# Substitutions in a minibinder against a vWA domain-containing protein

The target is a vWA domain-containing protein from Streptosporangiaceae.

Target sequence: MTTARRQHFAIVLDRSGSMSQVKRATERGLHAFLTEQRVAAPSATMSLYQFDDDIETVYENESLFARSYFELRPRGATALWDAIGFTVTRVRRHIASLDKADRPEQVVVTILTDGHENASTKFTLEEIKELIAKRSRPTNAQGKPKRTTWRFVFLGASSDTLQVATDLGIDPATTLHYDTDRTEESLTAASRMVTRGTRTGSFGFTDHERTITRH

Starting binder sequence: MKNFNFDESDREFLRMFLQFIANDYGEGSEGEISDEIYEKELNEYVKFVSEEEIEEDREEFEKYLRARR

A model of the two together, with the target as the first chain:
């Protein structure tokens, strides 16, 4: 059975100073994510955004085969709400510029952070929760089924990760609390979960995936 | 907060463009969005979109509209 969905992967990557302890693991995990999706979703495109107290575009809307290297350079604080809002805005604008045949059928926004929001200036928590809810709905503003579905995957290293994801309105099934020394595994688990969810229509981390990303 | 001084041409463009986006890029929906929905879309859009980027979006949207003729 082929359900060759056109997909867009948007990675929202925390680069705050605490990420220095996991620089290599993060780089390896992102490479592994990319490598798996080249096989599982070869027609997909990817955008990579990194954030501290500011948001930087590493690349946007590129073929999975266009880039093979990314270097994490940790610094700064954590503008988590703004990073999500920026990413959603950039992806929506890009889709608006595409011919119908080129539009993704699925957007997966994967957020990886080892810290807490402490630097956003453009979105409040309530505003970003509403934005996430709107993107996650299966219907458009007129109540009709969307052609492009949106999924949010939250990979957090803090003990309150599940509460943070709940406050954002992100599905607990696609929320993963990982230990920082398992950062590479968290990105690998996210890739496998997305591949399985795309195939089956059911997105969520397995118990095994949750076990191997914790001590 | 950024305040944009939109002329009538800008307001007409933004209304059409944000309606297009809110209606799933013209898929399966033809109706006008309410003023409430429009204002929410505009508020989100202007948080990260500069005046220069608005013009880029206008050019791309006008190209899309011409291609449908």
């Amino acid at each position: 059975m082929t359900t060759a969905r056109r997909q867009h992967f948007a990675i929202v990557l925390d680069r705050s100073g605490s990420m220095s302890q996991v620089k290599r693991a993060t780089e390896r995990g992102l490479h592994a994510f990319l490598t798996e999706q080249r096989v599982a979703a070869p027609s997909a495109t990817m955008s990579l955004y990194q954030f501290d107290d500011d948001i930087e575009t590493v690349y946007e809307n590129e073929s999975l085969f266009a880039r093979s290297y990314f270097e994490l350079r940790p610094r700064g604080a954590t503008a988590l709400w703004d990073a999500i809002g920026f990413t959603v805005t950039r992806v929506r604008r890009h889709i608006a510029s595409l011919d119908k045949a080129d539009r993704p059928e699925q957007v997966v926004v994967t957020i990886l952070t080892d810290g807490h929001e402490n630097a956003s200036t453009k979105f409040t928590l309530e505003e970003i929760k509403e934005l996430i809810a709107k993107r996650s709905r299966p219907t458009n503003a007129q109540g009709k089924p969307k052609r492009t579905t949106w999924r949010f995957v939250f990979l957090g290293a803090s003990s309150d990760t599940l509460q943070v994801a709940t406050d954002l309105g992100i599905d607990p099934a696609t929320t993963l609390h990982y230990d920082t020394d398992r950062t590479e595994e968290s990105l690998t688990a996210a890739s496998r979960m997305v591949t399985r969810g795309t195939r089956t229509g059911s997105f969520g981390f397995t118990d095994h995936e949750r076990t191997i990303t914790r001590h | 907060m950024k305040n944009f001084n939109f002329d009538e041409s800008d307001r007409e463009f933004l209304r059409m463009f944000l309606q297009f986006i809110a209606n799933d890029y013209g898929e399966g929906s033809e109706g006008e969005i309410s003023d409430e929905i429009y204002e929410k879309e505009l508020n989100e859009y202007v948080k990260f979109v500069s005046e220069e980027e608005i013009e880029e979006d206008r050019e791309e949207f006008e190209k899309y509209l011409r291609a449908r003729r």

All structures and outcomes described here are computed predictions, and none has been verified by measurement.

## The binder's second helix

Step 1. Does E41K tend to improve or spoil binding relative to the incumbent, the best design so far (here, the starting binder)?

Result: It badly spoils predicted binding and is dropped. Binder E41 forms a salt bridge with target R92, and with lysine there, no reliable bound arrangement emerges. A positive charge facing the arginine probably turns attraction into repulsion.

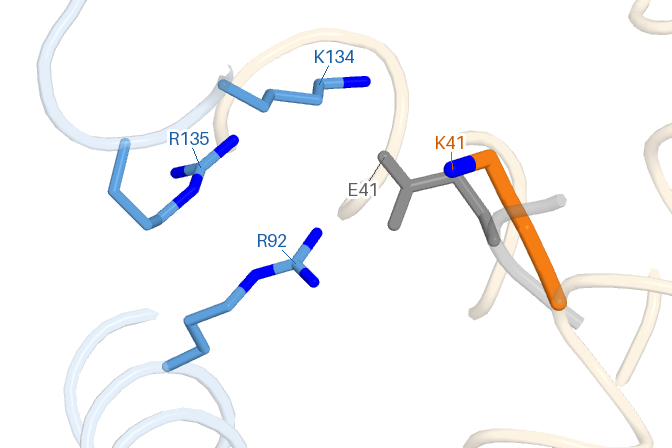
E41K beside target R92, K134 and R135, with the old side chain gray, the new one orange and target residues blue. Dashes in these pictures mark polar contacts in a single prediction; only those that persist from model to model count as bonds in the text.

Step 2. Would the I37E variant bind better or worse than the incumbent?

Result: Better; predicted binding improves, and I37E is carried forward. Binder I37 rests against target A141, whereas the glutamate only grazes it, and binder D24 loses its packing against target N140. These contacts do not explain the gain.

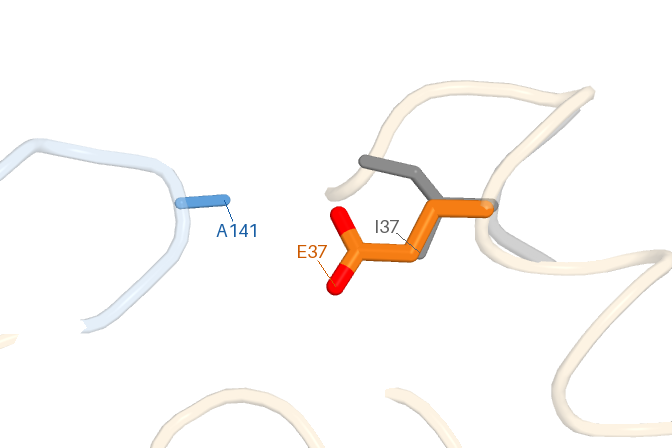
I37E beside target A141.

Step 3. What is the expected outcome of Y45D?

Result: Binding is likely much impaired, so the incumbent stays. Binder Y45 lies against target R93, while the aspartate pairs with target R92 instead. The binder shifts, and its F17 and F20 lose their packing against target A96. A new salt bridge apparently cannot replace the tyrosine's broad surface.

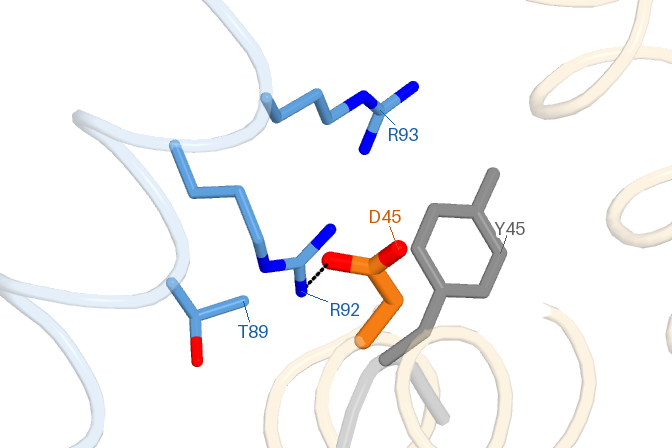
Y45D with target T89, R92 and R93.

## The first helix and the loop after it

Step 4. Does Y25F tend to improve or spoil binding?

Result: It is predicted to do neither, and Y25 is kept. This binder loop residue sits against target I95, A96 and R103 and hydrogen-bonds to the backbone of target R92. Phenylalanine loses that bond but packs against all four, suggesting that the ring matters more than the hydroxyl.

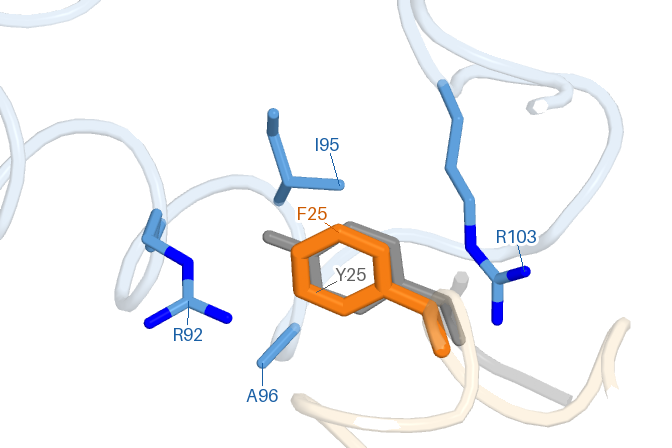
Y25F among target R92, I95, A96 and R103.

Step 5. If you ordered the E27A variant, should you expect better or worse binding?

Result: Neither; predicted binding is about the same, and the incumbent stands. E27, in the binder's loop, forms salt bridges with target K100, R103 and R147. Alanine keeps only the packing against R147, so the bridges seem dispensable, perhaps because water competes well for exposed charges.

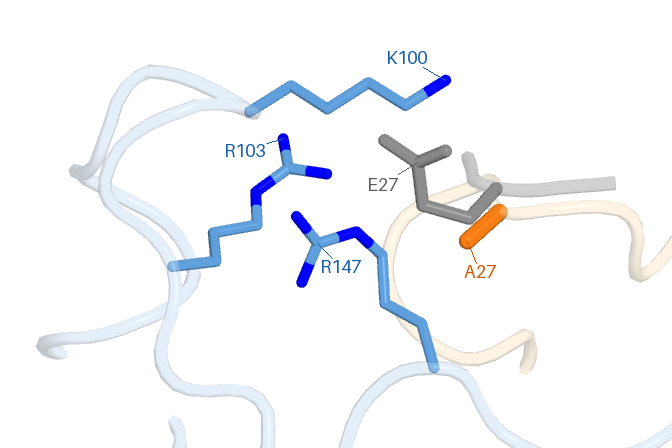
E27A near target K100, R103 and R147.

Step 6. How is F20I expected to compare with the incumbent?

Result: It likely binds far less well and is discarded. F20, on the binder's first helix, presses against target A96, while isoleucine only brushes target R103. Other contacts rearrange, and binder Y45 loses its packing against target R93. The shorter, branched side chain may be unable to fill the ring's place.

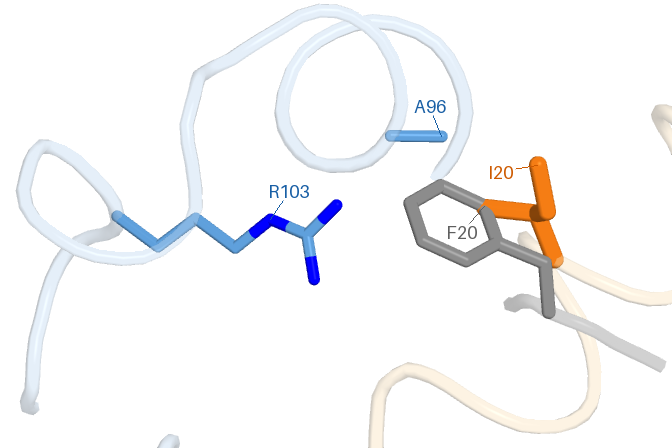
F20I with target A96 and R103.

Step 7. Is Y25Q likely to help or harm binding?

Result: It greatly harms modelled binding and is rejected. Glutamine makes only glancing contact with target R92, I95 and A96, where tyrosine is well seated. The binder moves, bringing its K40 near the like-charged target K134. Together with Y25F, this suggests that the patch needs an aromatic ring, for which a flexible polar chain is a poor substitute.

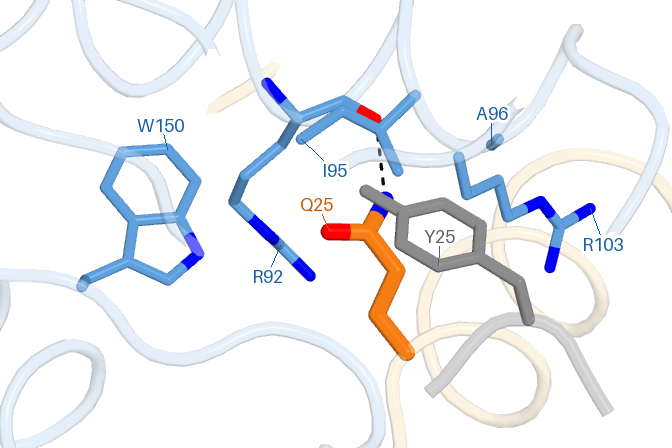
Y25Q among target R92, I95, A96, R103 and W150.

Step 8. Would the E27I variant bind better or worse than the incumbent?

Result: Worse; predicted binding drops sharply, and E27 stays. Isoleucine gives up the salt bridges to target K100, R103 and R147 and finds no lasting contact. Alanine loses those bridges harmlessly, so the cause may instead be a bulky, β-branched side chain that distorts the loop or suits its charged surroundings poorly.

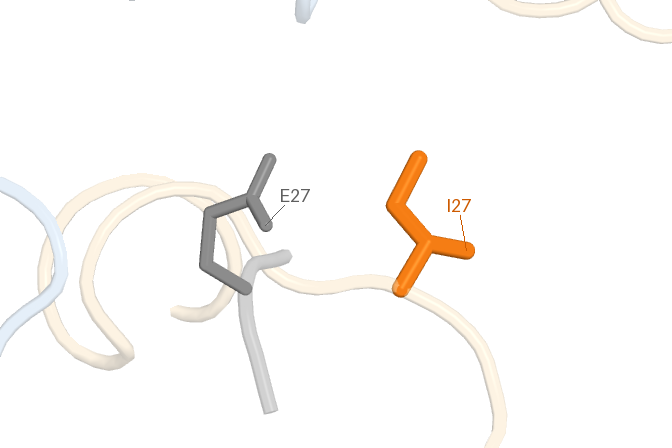
E27I, with the old binder laid onto the new pose and no target residue close enough to draw.

Step 9. What binding outcome should be expected from D24N?

Result: A large loss is likely, so the incumbent remains. Binder D24 lies against target R147 and hydrogen-bonds to its backbone. Asparagine only skims target K146 and R147, and binder E27 loses its bridge to target K100. Since the two side chains are similar in size, the carboxylate's charge or strength as a hydrogen-bond acceptor probably matters.

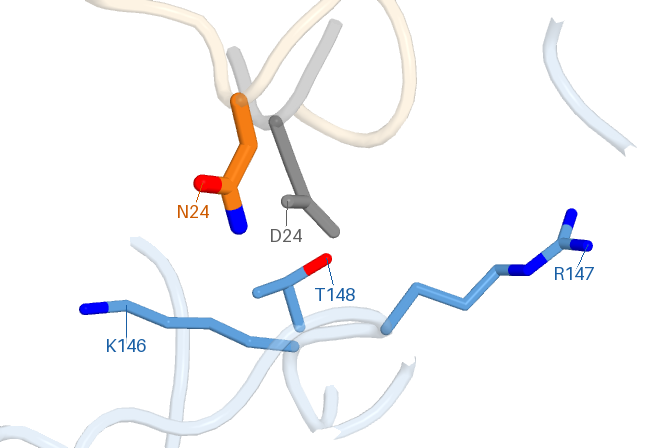
D24N beside target K146, R147 and T148.

## Around target R93 and R147

Step 10. Does Y45H tend to improve or spoil binding?

Result: It severely spoils predicted binding and is not kept. Binder Y45 leans on target R93, but the histidine variant has no dependable placement on the target. With aspartate also faring badly, the site seems to prefer tyrosine's larger, more hydrophobic ring.

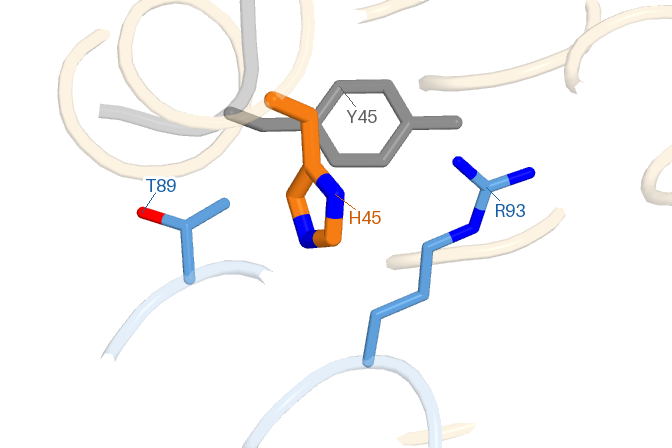
Y45H near target T89 and R93.

Step 11. If you ordered the D24Y variant, should you expect better or worse binding?

Result: Much worse, by prediction, so D24 stays. The aspartate bonds to the backbone of target R147, whereas tyrosine yields no convincing complex. Bulk may contribute, but the loss of the carboxylate is what this substitution shares with D24N.

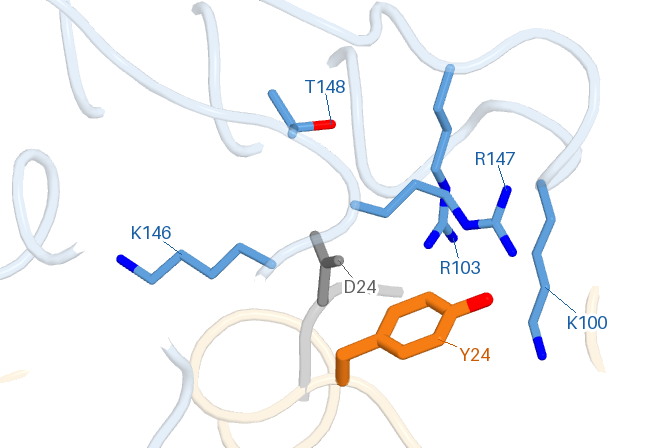
D24Y with target K100, R103, K146, R147 and T148.

Step 12. What is the expected outcome of D57Y?

Result: Binding is likely much impaired, and the substitution is dropped. D57, on the binder's third helix, forms a salt bridge with target R93, and the variant cannot be placed with confidence. Either the lost charge or the added bulk could be responsible.

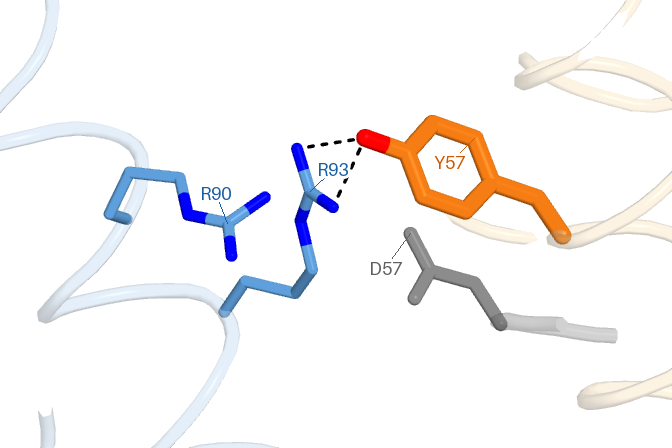
D57Y beside target R90 and R93.

## Around target Q142 and A96

Step 13. Is S29G likely to help or harm binding?

Result: It seems to do neither in the prediction, and the incumbent holds. S29, in the binder's loop, only grazes target Q142, and glycine makes an equally faint contact with target K144. Binder D24 regains its packing against target N140 without evident benefit.

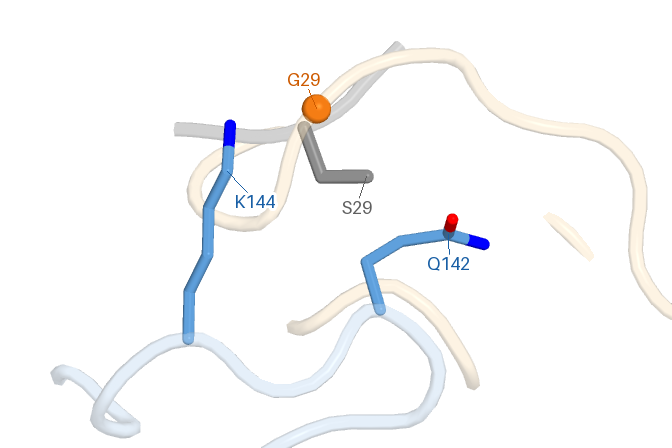
S29G near target Q142 and K144.

Step 14. Would the F20M variant bind better or worse than the incumbent?

Result: Worse; computed binding falls steeply, and F20 is retained. Methionine still lies against target A96, while binder E27 loses its bridges to target K100 and R103. Given E27A, those losses hardly explain the result. As isoleucine also fares badly, the flat, rigid ring may help seat the first helix.

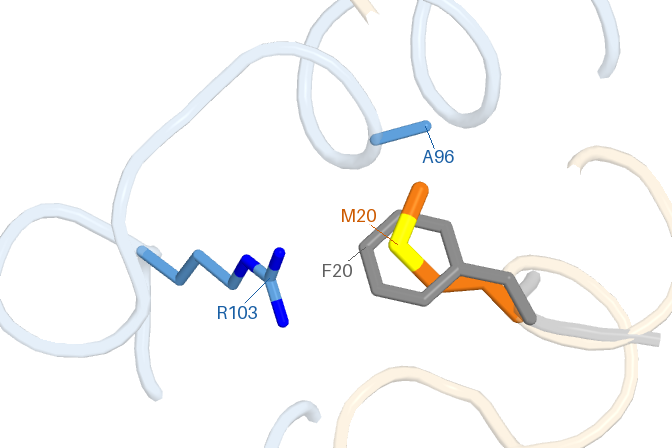
F20M with target A96 and R103.

Step 15. How is I21M expected to compare with the incumbent?

Result: Binding is likely improved, and I21M joins I37E in the new incumbent. On the first helix, methionine keeps isoleucine's packing against target R92 and A96, and its backbone gains a hydrogen bond to R92. That bond also appears with F20I and F20M, so it is no guarantee of improvement. The flexible, unbranched side chain may simply fit this surface better.

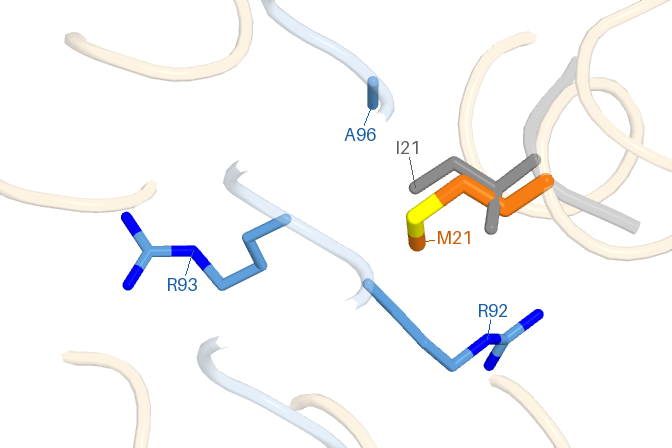
I21M against target R92, R93 and A96.

## The second and third helices and the loop

Step 16. Does F48L tend to improve or spoil binding?

Result: It tends to spoil predicted binding, so F48 stays. At the end of the binder's second helix, this ring nestles among target D82, G85, F86, K122 and F123. Leucine keeps the two target phenylalanines and adds target T89, but loses the rest. It probably fills the site less fully, and it cannot make ring-to-ring interactions.

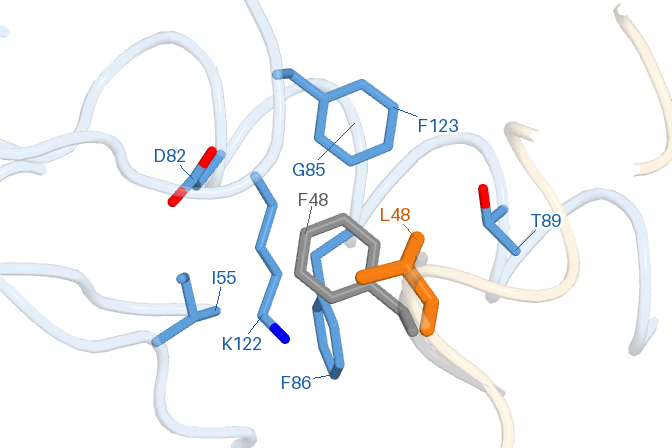
F48L among target I55, D82, G85, F86, T89, K122 and F123.

Step 17. If you ordered the S29Q variant, should you expect better or worse binding?

Result: Neither; modelled binding is about the same, and S29 remains. In this incumbent the serine rests on target Q142, while glutamine only brushes target K144. With glycine also tolerated, this side chain seems to contribute little.

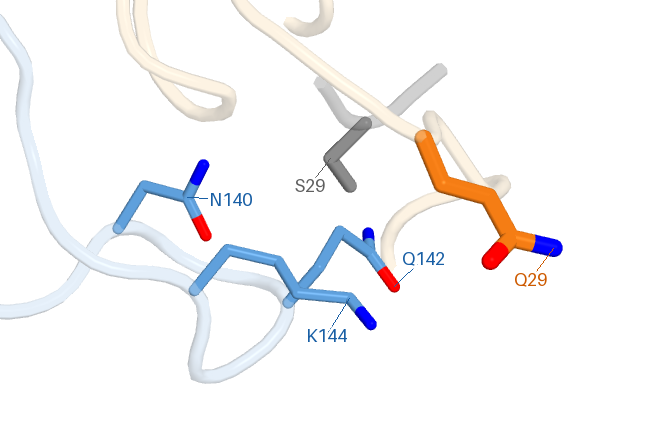
S29Q near target N140, Q142 and K144.

Step 18. What binding outcome should be expected from E56Q?

Result: Binding is likely comparable, and the incumbent is unchanged. E56, on the binder's third helix, scarcely reaches target R93, and glutamine has no persistent target contact. Unlike neighboring binder D57, this acid has no salt bridge with the target to lose.

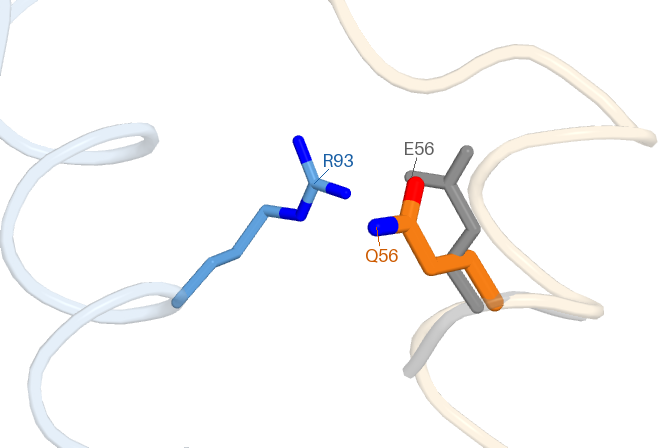
E56Q beside target R93.

## The interface as a whole

The best design carries I21M and I37E, and is predicted to bind far better than the starting binder, with a confidently modelled interface.

Final binder sequence: MKNFNFDESDREFLRMFLQFMANDYGEGSEGEISDEEYEKELNEYVKFVSEEEIEEDREEFEKYLRARR

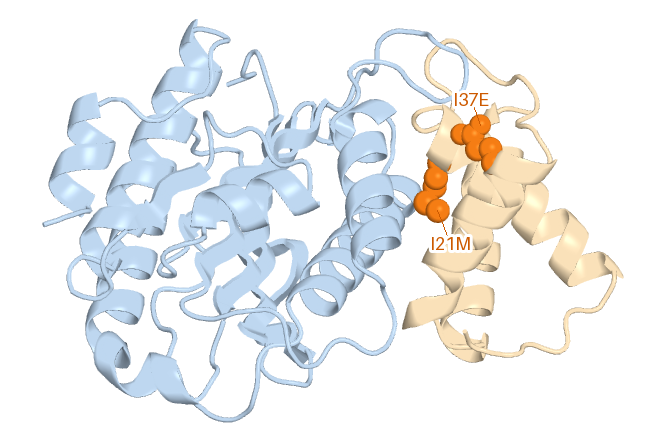
The final complex, with the target pale blue, the binder pale orange and the substituted side chains M21 and E37 as orange spheres.

The predictions favor aromatic side chains at the binder's main packing sites: F20 against target A96, tyrosine or phenylalanine at 25 against target I95, A96 and R103, Y45 against target R93, and F48 beside target F86 and F123. They also prefer methionine to isoleucine at binder position 21, over target R92 and A96.

They favor acids at several of the target's basic residues: binder D24 at the backbone of target R147, binder E41 with target R92 and K134, and binder D57 with target R93. Glutamate is also preferred to isoleucine at binder position 37, although no contact accounts for this.

The binder's modelled tolerance extends to alanine at 27, glycine or glutamine at 29, and glutamine at 56. The substitutions to avoid are those that trade the key rings for aliphatic or smaller polar side chains, reverse the charge at 41, remove the carboxylate at 24, or put tyrosine at 57 or isoleucine at 27.